A site built largely of loops poses a mixed chemical problem. Its glycines leave backbone exposed, while nonpolar side chains lie among charged ones, so a partner must cover the greasy patches without stranding polar groups away from water. Such a site is found on the acylphosphatase of an unclassified Desulfovibrio, approached here by a helical minibinder of 85 residues. All structures and effects on binding described here come from computer prediction rather than laboratory measurement.

Target sequence: MPEARRCIVEGLVQGVAFRAFSRDKARSLGLSGFVRNLPDGRVETVFSGTPGAMDEFERWLGEEGSPYGRVSRITCAPYSLPDGLLGFEIRF

Starting binder: SDEDKKIIKMMVKGYEKDAGLRKEAIKRVKDIEKNGKNKDEKKFVKALLKAMDEFKKYMKEVKKNVDSYSDKELEETKKRIDSFP

Predicted structure:
Amino acid sequence: MPEARRCIVEGLVQGVAFRAFSRDKARSLGLSGFVRNLPDGRVETVFSGTPGAMDEFERWLGEEGSPYGRVSRITCAPYSLPDGLLGFEIRF
Amino acid sequence: SDEDKKIIKMMVKGYEKDAGLRKEAIKRVKDIEKNGKNKDEKKFVKALLKAMDEFKKYMKEVKKNVDSYSDKELEETKKRIDSFP
């Protein structure tokens, strides 16, 4: 059964194109899921794919992210993603 | 509703909490705009700087006026804040 992960990203991650860079990175890795802004200034992303792709996305989120922002912390956990999600989108 | 006002006030406080990081980021992005060698990136960061300035102005307006917003204005405000890149 394919697994998913949910990560909460803290730092300067809203208003700096973080969601767009995350979408492009996740799509390049073949991940399904979404990224969205939380009201408190954090970003939530849920993603599913091969373990290697998920590991690389998690690394990228914590170590790189948008070149125009700054990630200060990432917190990730296993997640159950409902069937039927295709591709990776920004969720509003 | 009063819940929507609380949410928007949370968004404003989050924006303000990042002021130091945002100031540093603006310096980096301005340096790329002025001194960068990649033409497509320079065009992108010019648009990003404009969006960052619009966001700053918008959040100042929201902070000043949110207590007087109607329910329709509150919903539009949440969507507008979320629409910035």

Each mutant carries one mutation in the binder and is compared with the reference, the best design up to that point.

P85->V replaces the binder's terminal proline, whose backbone forms hydrogen bonds with that of target G15 and V16. The mutant is predicted to be greatly impaired in binding. Valine lies against G15 and keeps that bond, but loses the one to V16. Binder F44 also leaves target F21, and binder D82 loses its salt bridge to target R19 and its bond to target N37. The rigid proline ring may position the whole tail.

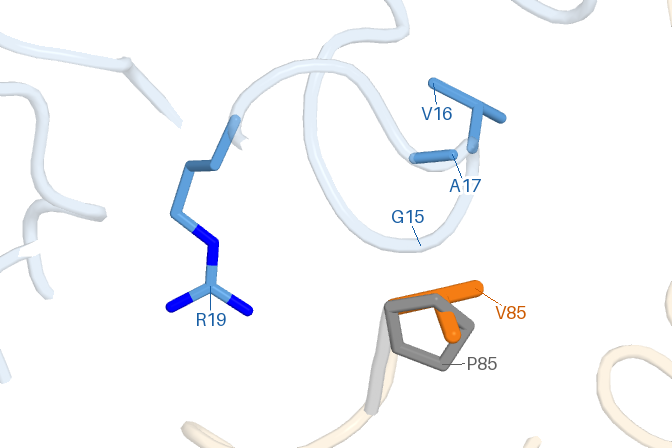
P85->V beside target G15, V16, A17 and R19, with the old side chain gray, the new one orange and the target's residues blue. Each close-up shows one of several predicted models, with close polar atoms joined by dashes; the text follows the consensus of the predictions, so the two can differ.

D82->L alters a helix 3 aspartate that pairs with target R19 and hydrogen bonds to target N37. The computed verdict on binding is strongly unfavorable. Leucine touches target N37 and P39 and makes backbone hydrogen bonds to R19 and N37, but the salt bridge is gone and binder I7 loses P39. Nonpolar contact seems a poor substitute for a carboxylate facing an arginine.

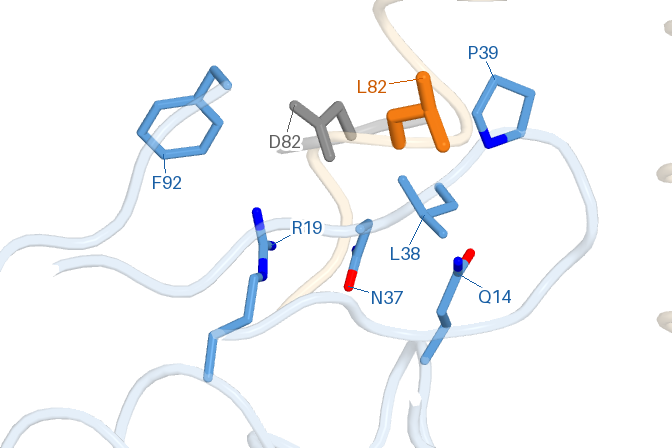
D82->L with target R19, N37 and P39.

I7->M changes a helix 1 residue resting on target P39. The mutation is predicted to preserve affinity. Methionine covers the same proline, suggesting some latitude in nonpolar shape here.

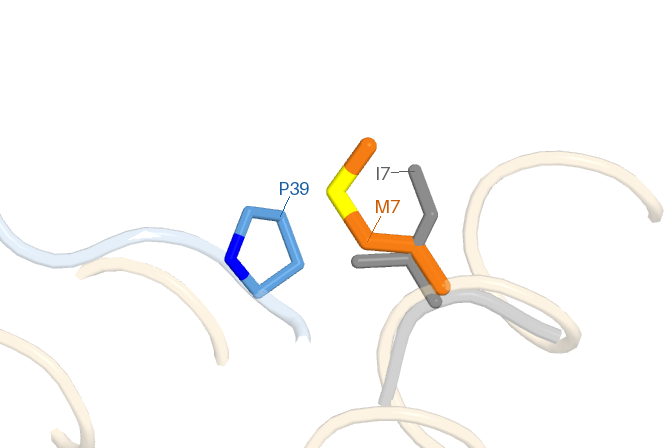
I7->M with target P39.

F84->A removes an aromatic ring from the tail, at a residue that bonds to target R19 through its backbone. The mutation seems, in the model, to disfavor complex formation severely. No reliable arrangement of the two proteins emerges. Alanine has the same backbone, so the contact does not explain the loss; the ring may help hold the tail in shape.

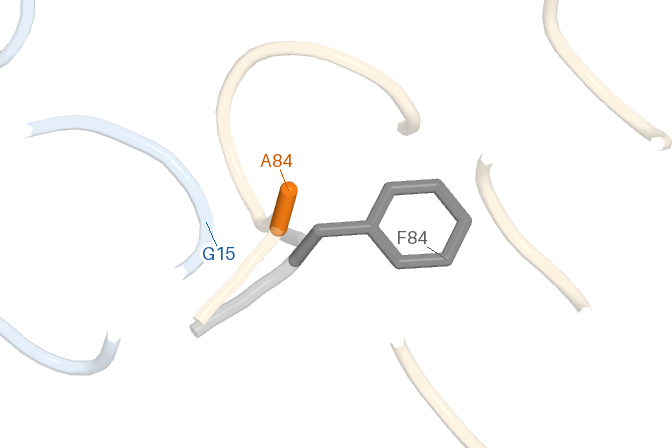
F84->A near target G15.

V45->Y enlarges a helix 2 residue that sits against target Y68. The binder is expected to be much weaker than the reference. It can no longer be placed with confidence, plausibly because a second ring does not fit beside Y68.

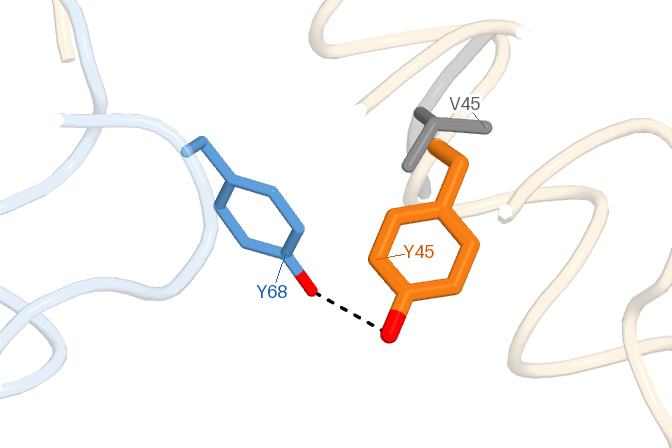
V45->Y with target Y68.

R28->I replaces a helix 1 arginine that hydrogen bonds to the backbone of target G69, yet lies near the like charge of target R70. The predicted effect on binding is sharply unfavorable. The model finds no convincing complex. Isoleucine removes the repulsion but cannot supply the side-chain hydrogen bond, which appears to matter more.

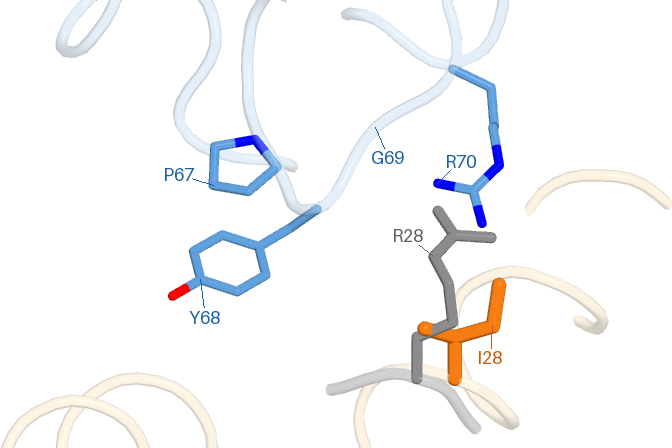
R28->I with target Y68, G69 and R70.

D18->Q lengthens and neutralizes a helix 1 residue that only grazes target G11 and L12. The mutation is predicted to reduce affinity. Glutamine bonds to the backbone of G11 and touches L12, while binder R22 loses L12 and binder R28 moves away from target R70. The longer side chain may gain its contacts at a neighbor's expense.

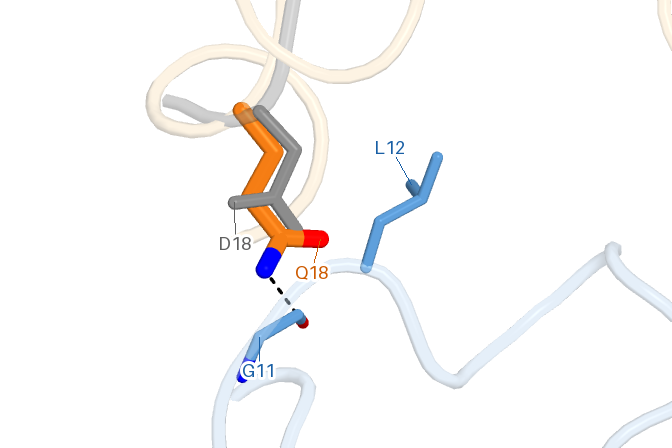
D18->Q with target G11 and L12.

D18->N neutralizes the same marginal aspartate without lengthening it. Complex formation seems essentially unaffected in the model. Asparagine makes the same new contacts as glutamine without displacing others, which points to length as glutamine's problem. The added hydrogen bond brings no evident gain, perhaps because it merely replaces one with water.

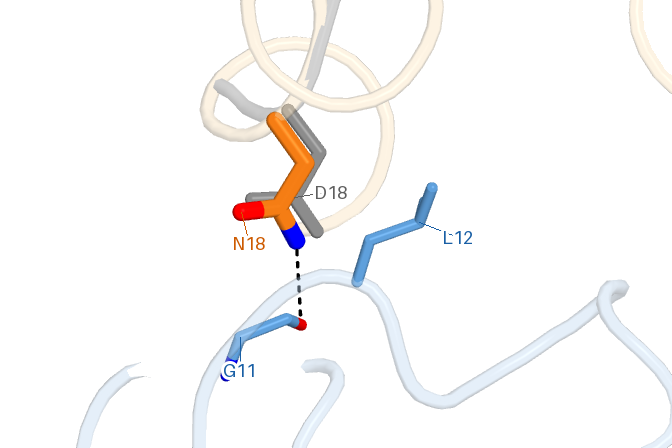
D18->N with target G11 and L12.

V29->A trims a helix 1 valine that leans on target Y68. Binding is predicted to be impaired. Alanine makes no lasting contact with the target, and probably leaves part of the tyrosine ring uncovered.

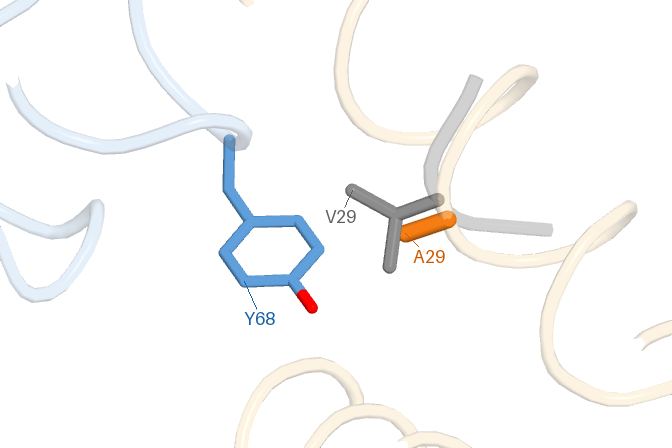
V29->A with target Y68.

P85->S puts a small polar residue in place of the proline bonded to target G15 and V16. The computed call on binding is strongly unfavorable. Serine keeps both backbone bonds and adds one to target A17, and binder F84 now touches G15. As with valine, however, binder F44 loses target F21 and binder D82 loses target N37. Proline's constraint seems worth more than an extra hydrogen bond.

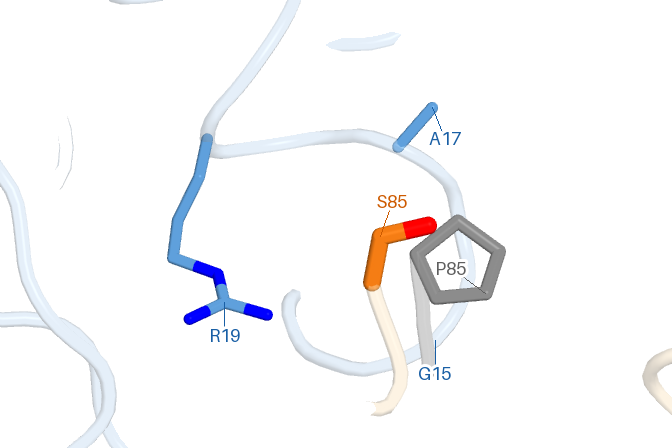
P85->S with target G15, A17 and R19.

R22->F replaces a helix 1 arginine lying against target L12. The mutation is predicted to reduce affinity greatly. Phenylalanine touches both L12 and target G15, but binder L21 loses its hold on L12. A rigid ring may crowd a spot that a flexible chain can share.

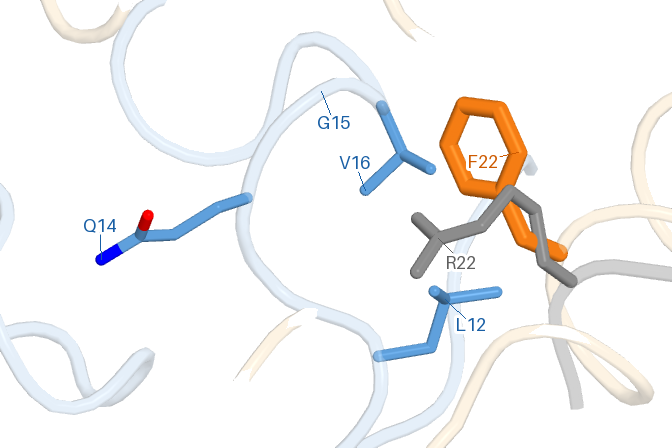
R22->F with target L12, Q14, G15 and V16.

M11->K introduces a charge where helix 1 covers target P39. In the model, this seems to disfavor complex formation heavily. No dependable binding mode remains. Lysine resembles methionine in length, but its ammonium group would be costly to bury against a proline.

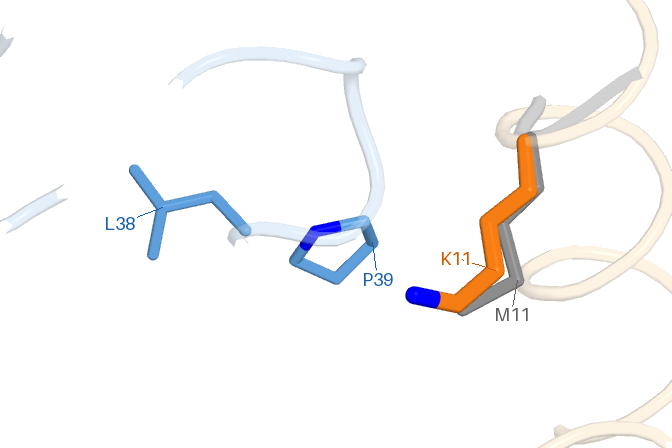
M11->K with target L38 and P39.

F44->R replaces the helix 2 ring that spans target F21 and Y68. The mutant is expected to bind less well than the reference. Arginine loses F21 and only brushes Y68, suggesting that these two aromatic residues prefer a nonpolar partner.

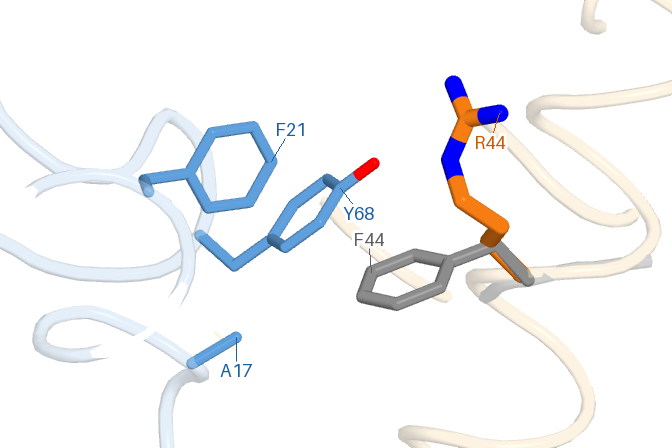
F44->R with target A17, F21 and Y68.

L48->I moves a methyl branch in a helix 2 residue that contacts target V16 and Y68. The predicted effect on binding is very unfavorable. The binder's placement becomes uncertain. Since the two residues are isomers, shape is the likely cause: branching next to the backbone may spoil a close fit or strain the helix.

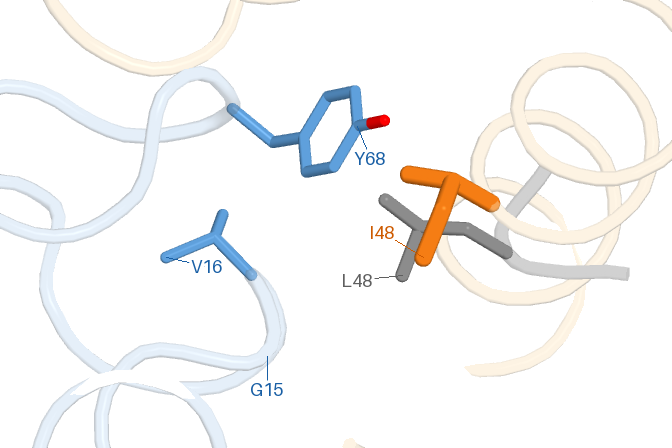
L48->I with target G15, V16 and Y68.

V29->G removes altogether the valine side chain that meets target Y68. Affinity is predicted to fall steeply. Like alanine, glycine has no stable contact with the target. Its greater penalty may reflect a larger gap, together with glycine's tendency to loosen helices.

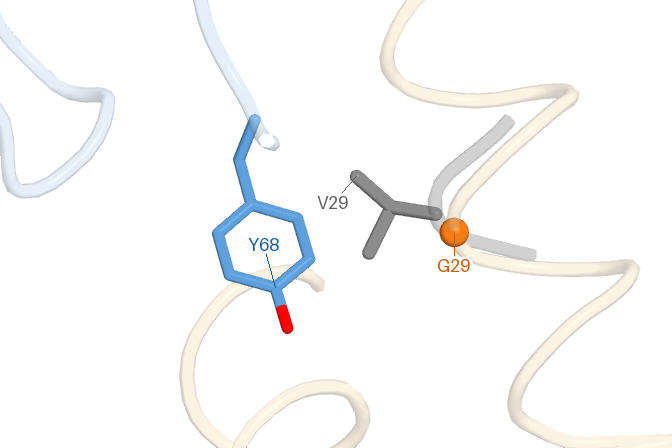
V29->G with target Y68.

V45->E places a carboxylate at the helix 2 valine adjoining target Y68. The modelled complex seems strongly disfavored. Glutamate touches Y68 and hydrogen bonds to it, but binder E41 loses its own bond to that tyrosine and binder R22 loses target L12. One bond is thus traded for another, probably at the cost of burying charge. Together with the tyrosine mutant, this suggests a position suited to a compact nonpolar residue.

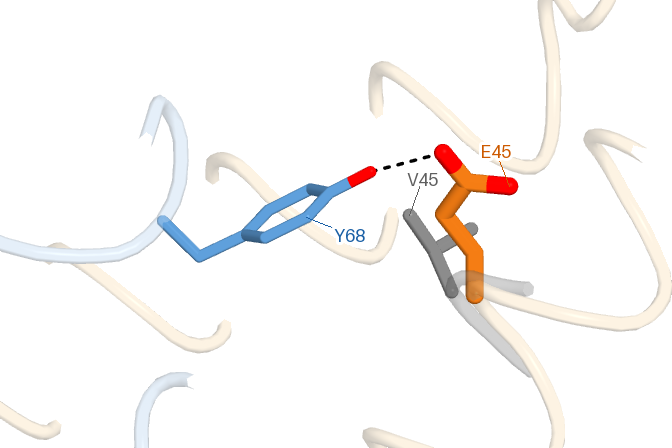
V45->E with target Y68.

G14->A adds a methyl group to a helix 1 glycine that scarcely reaches target D40. Binding is predicted to improve, and this mutant becomes the reference. Alanine now rests against D40. It probably fills a small gap and may also steady the helix.

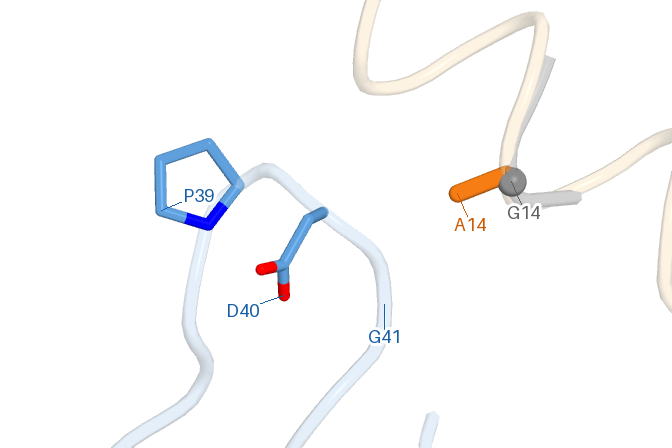
G14->A with target P39, D40 and G41.

L74->M, made with A14 in place, changes a helix 3 residue that has no persistent contact with the target. The computed effect on binding is neutral, and the mutation is not kept. Methionine also stays clear of the target, as might be expected of a conservative exchange outside the interface.

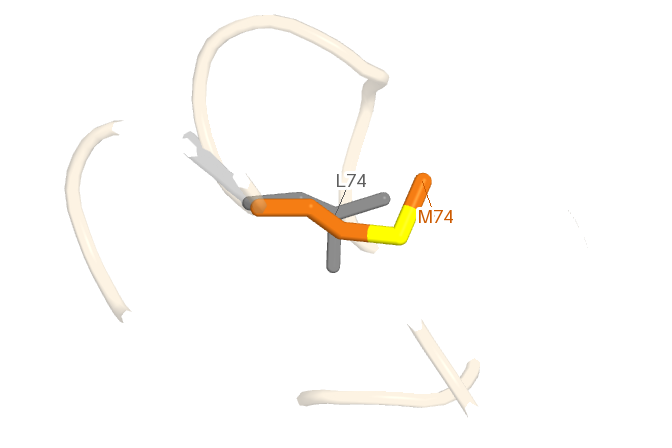
L74->M, with no target residue close enough to be drawn.

F55->R replaces a helix 2 ring that, in the current reference, makes only glancing contact with target G15. The mutation is predicted to enhance affinity, and it is retained. Arginine lies along G15 and hydrogen bonds to the backbone of target Q14. An exposed loop carbonyl plausibly suits a long, flexible donor better than it suits a phenyl ring.

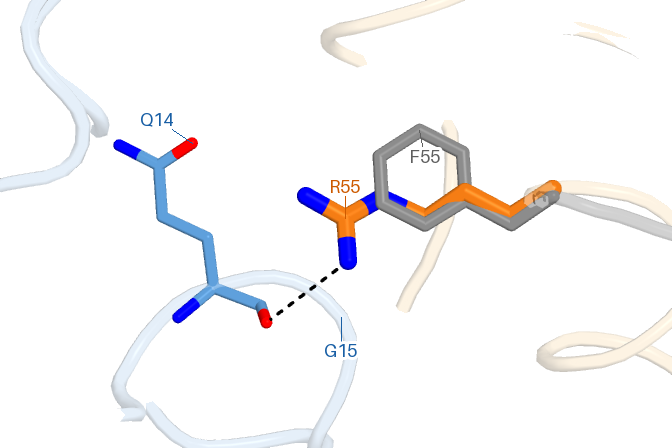
F55->R with target Q14 and G15.

The best design overall carries G14->A and F55->R. It is predicted to bind far better than the starting binder, with a confidently modelled interface.

Final binder: SDEDKKIIKMMVKAYEKDAGLRKEAIKRVKDIEKNGKNKDEKKFVKALLKAMDERKKYMKEVKKNVDSYSDKELEETKKRIDSFP

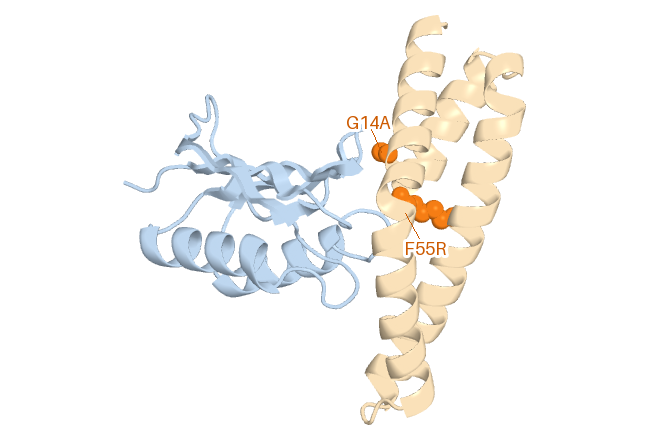
The final complex, with the target pale blue, the binder pale orange and the side chains that differ from the start as orange spheres.

The predictions favor a close nonpolar enclosure of target Y68, formed by binder V29, F44, V45 and L48, with F44 extending to target F21 and L48 to target V16. Binder I32 and a hydrogen bond from binder E41 complete it, though neither is varied here. A second nonpolar patch covers target P39, with methionine at binder position 11, isoleucine or methionine at 7, and a small alanine at 14 against the adjoining target D40.

Around these patches, the predictions favor specific polar partners: binder R28 and R55 for the backbone of target G69 and Q14, and binder D82 for target R19 and N37, followed by a tail that retains F84 and P85. They disfavor charge within the nonpolar patches, changes of size or branching around Y68, and added bulk beside target L12. A new contact is best judged together with the existing ones it displaces.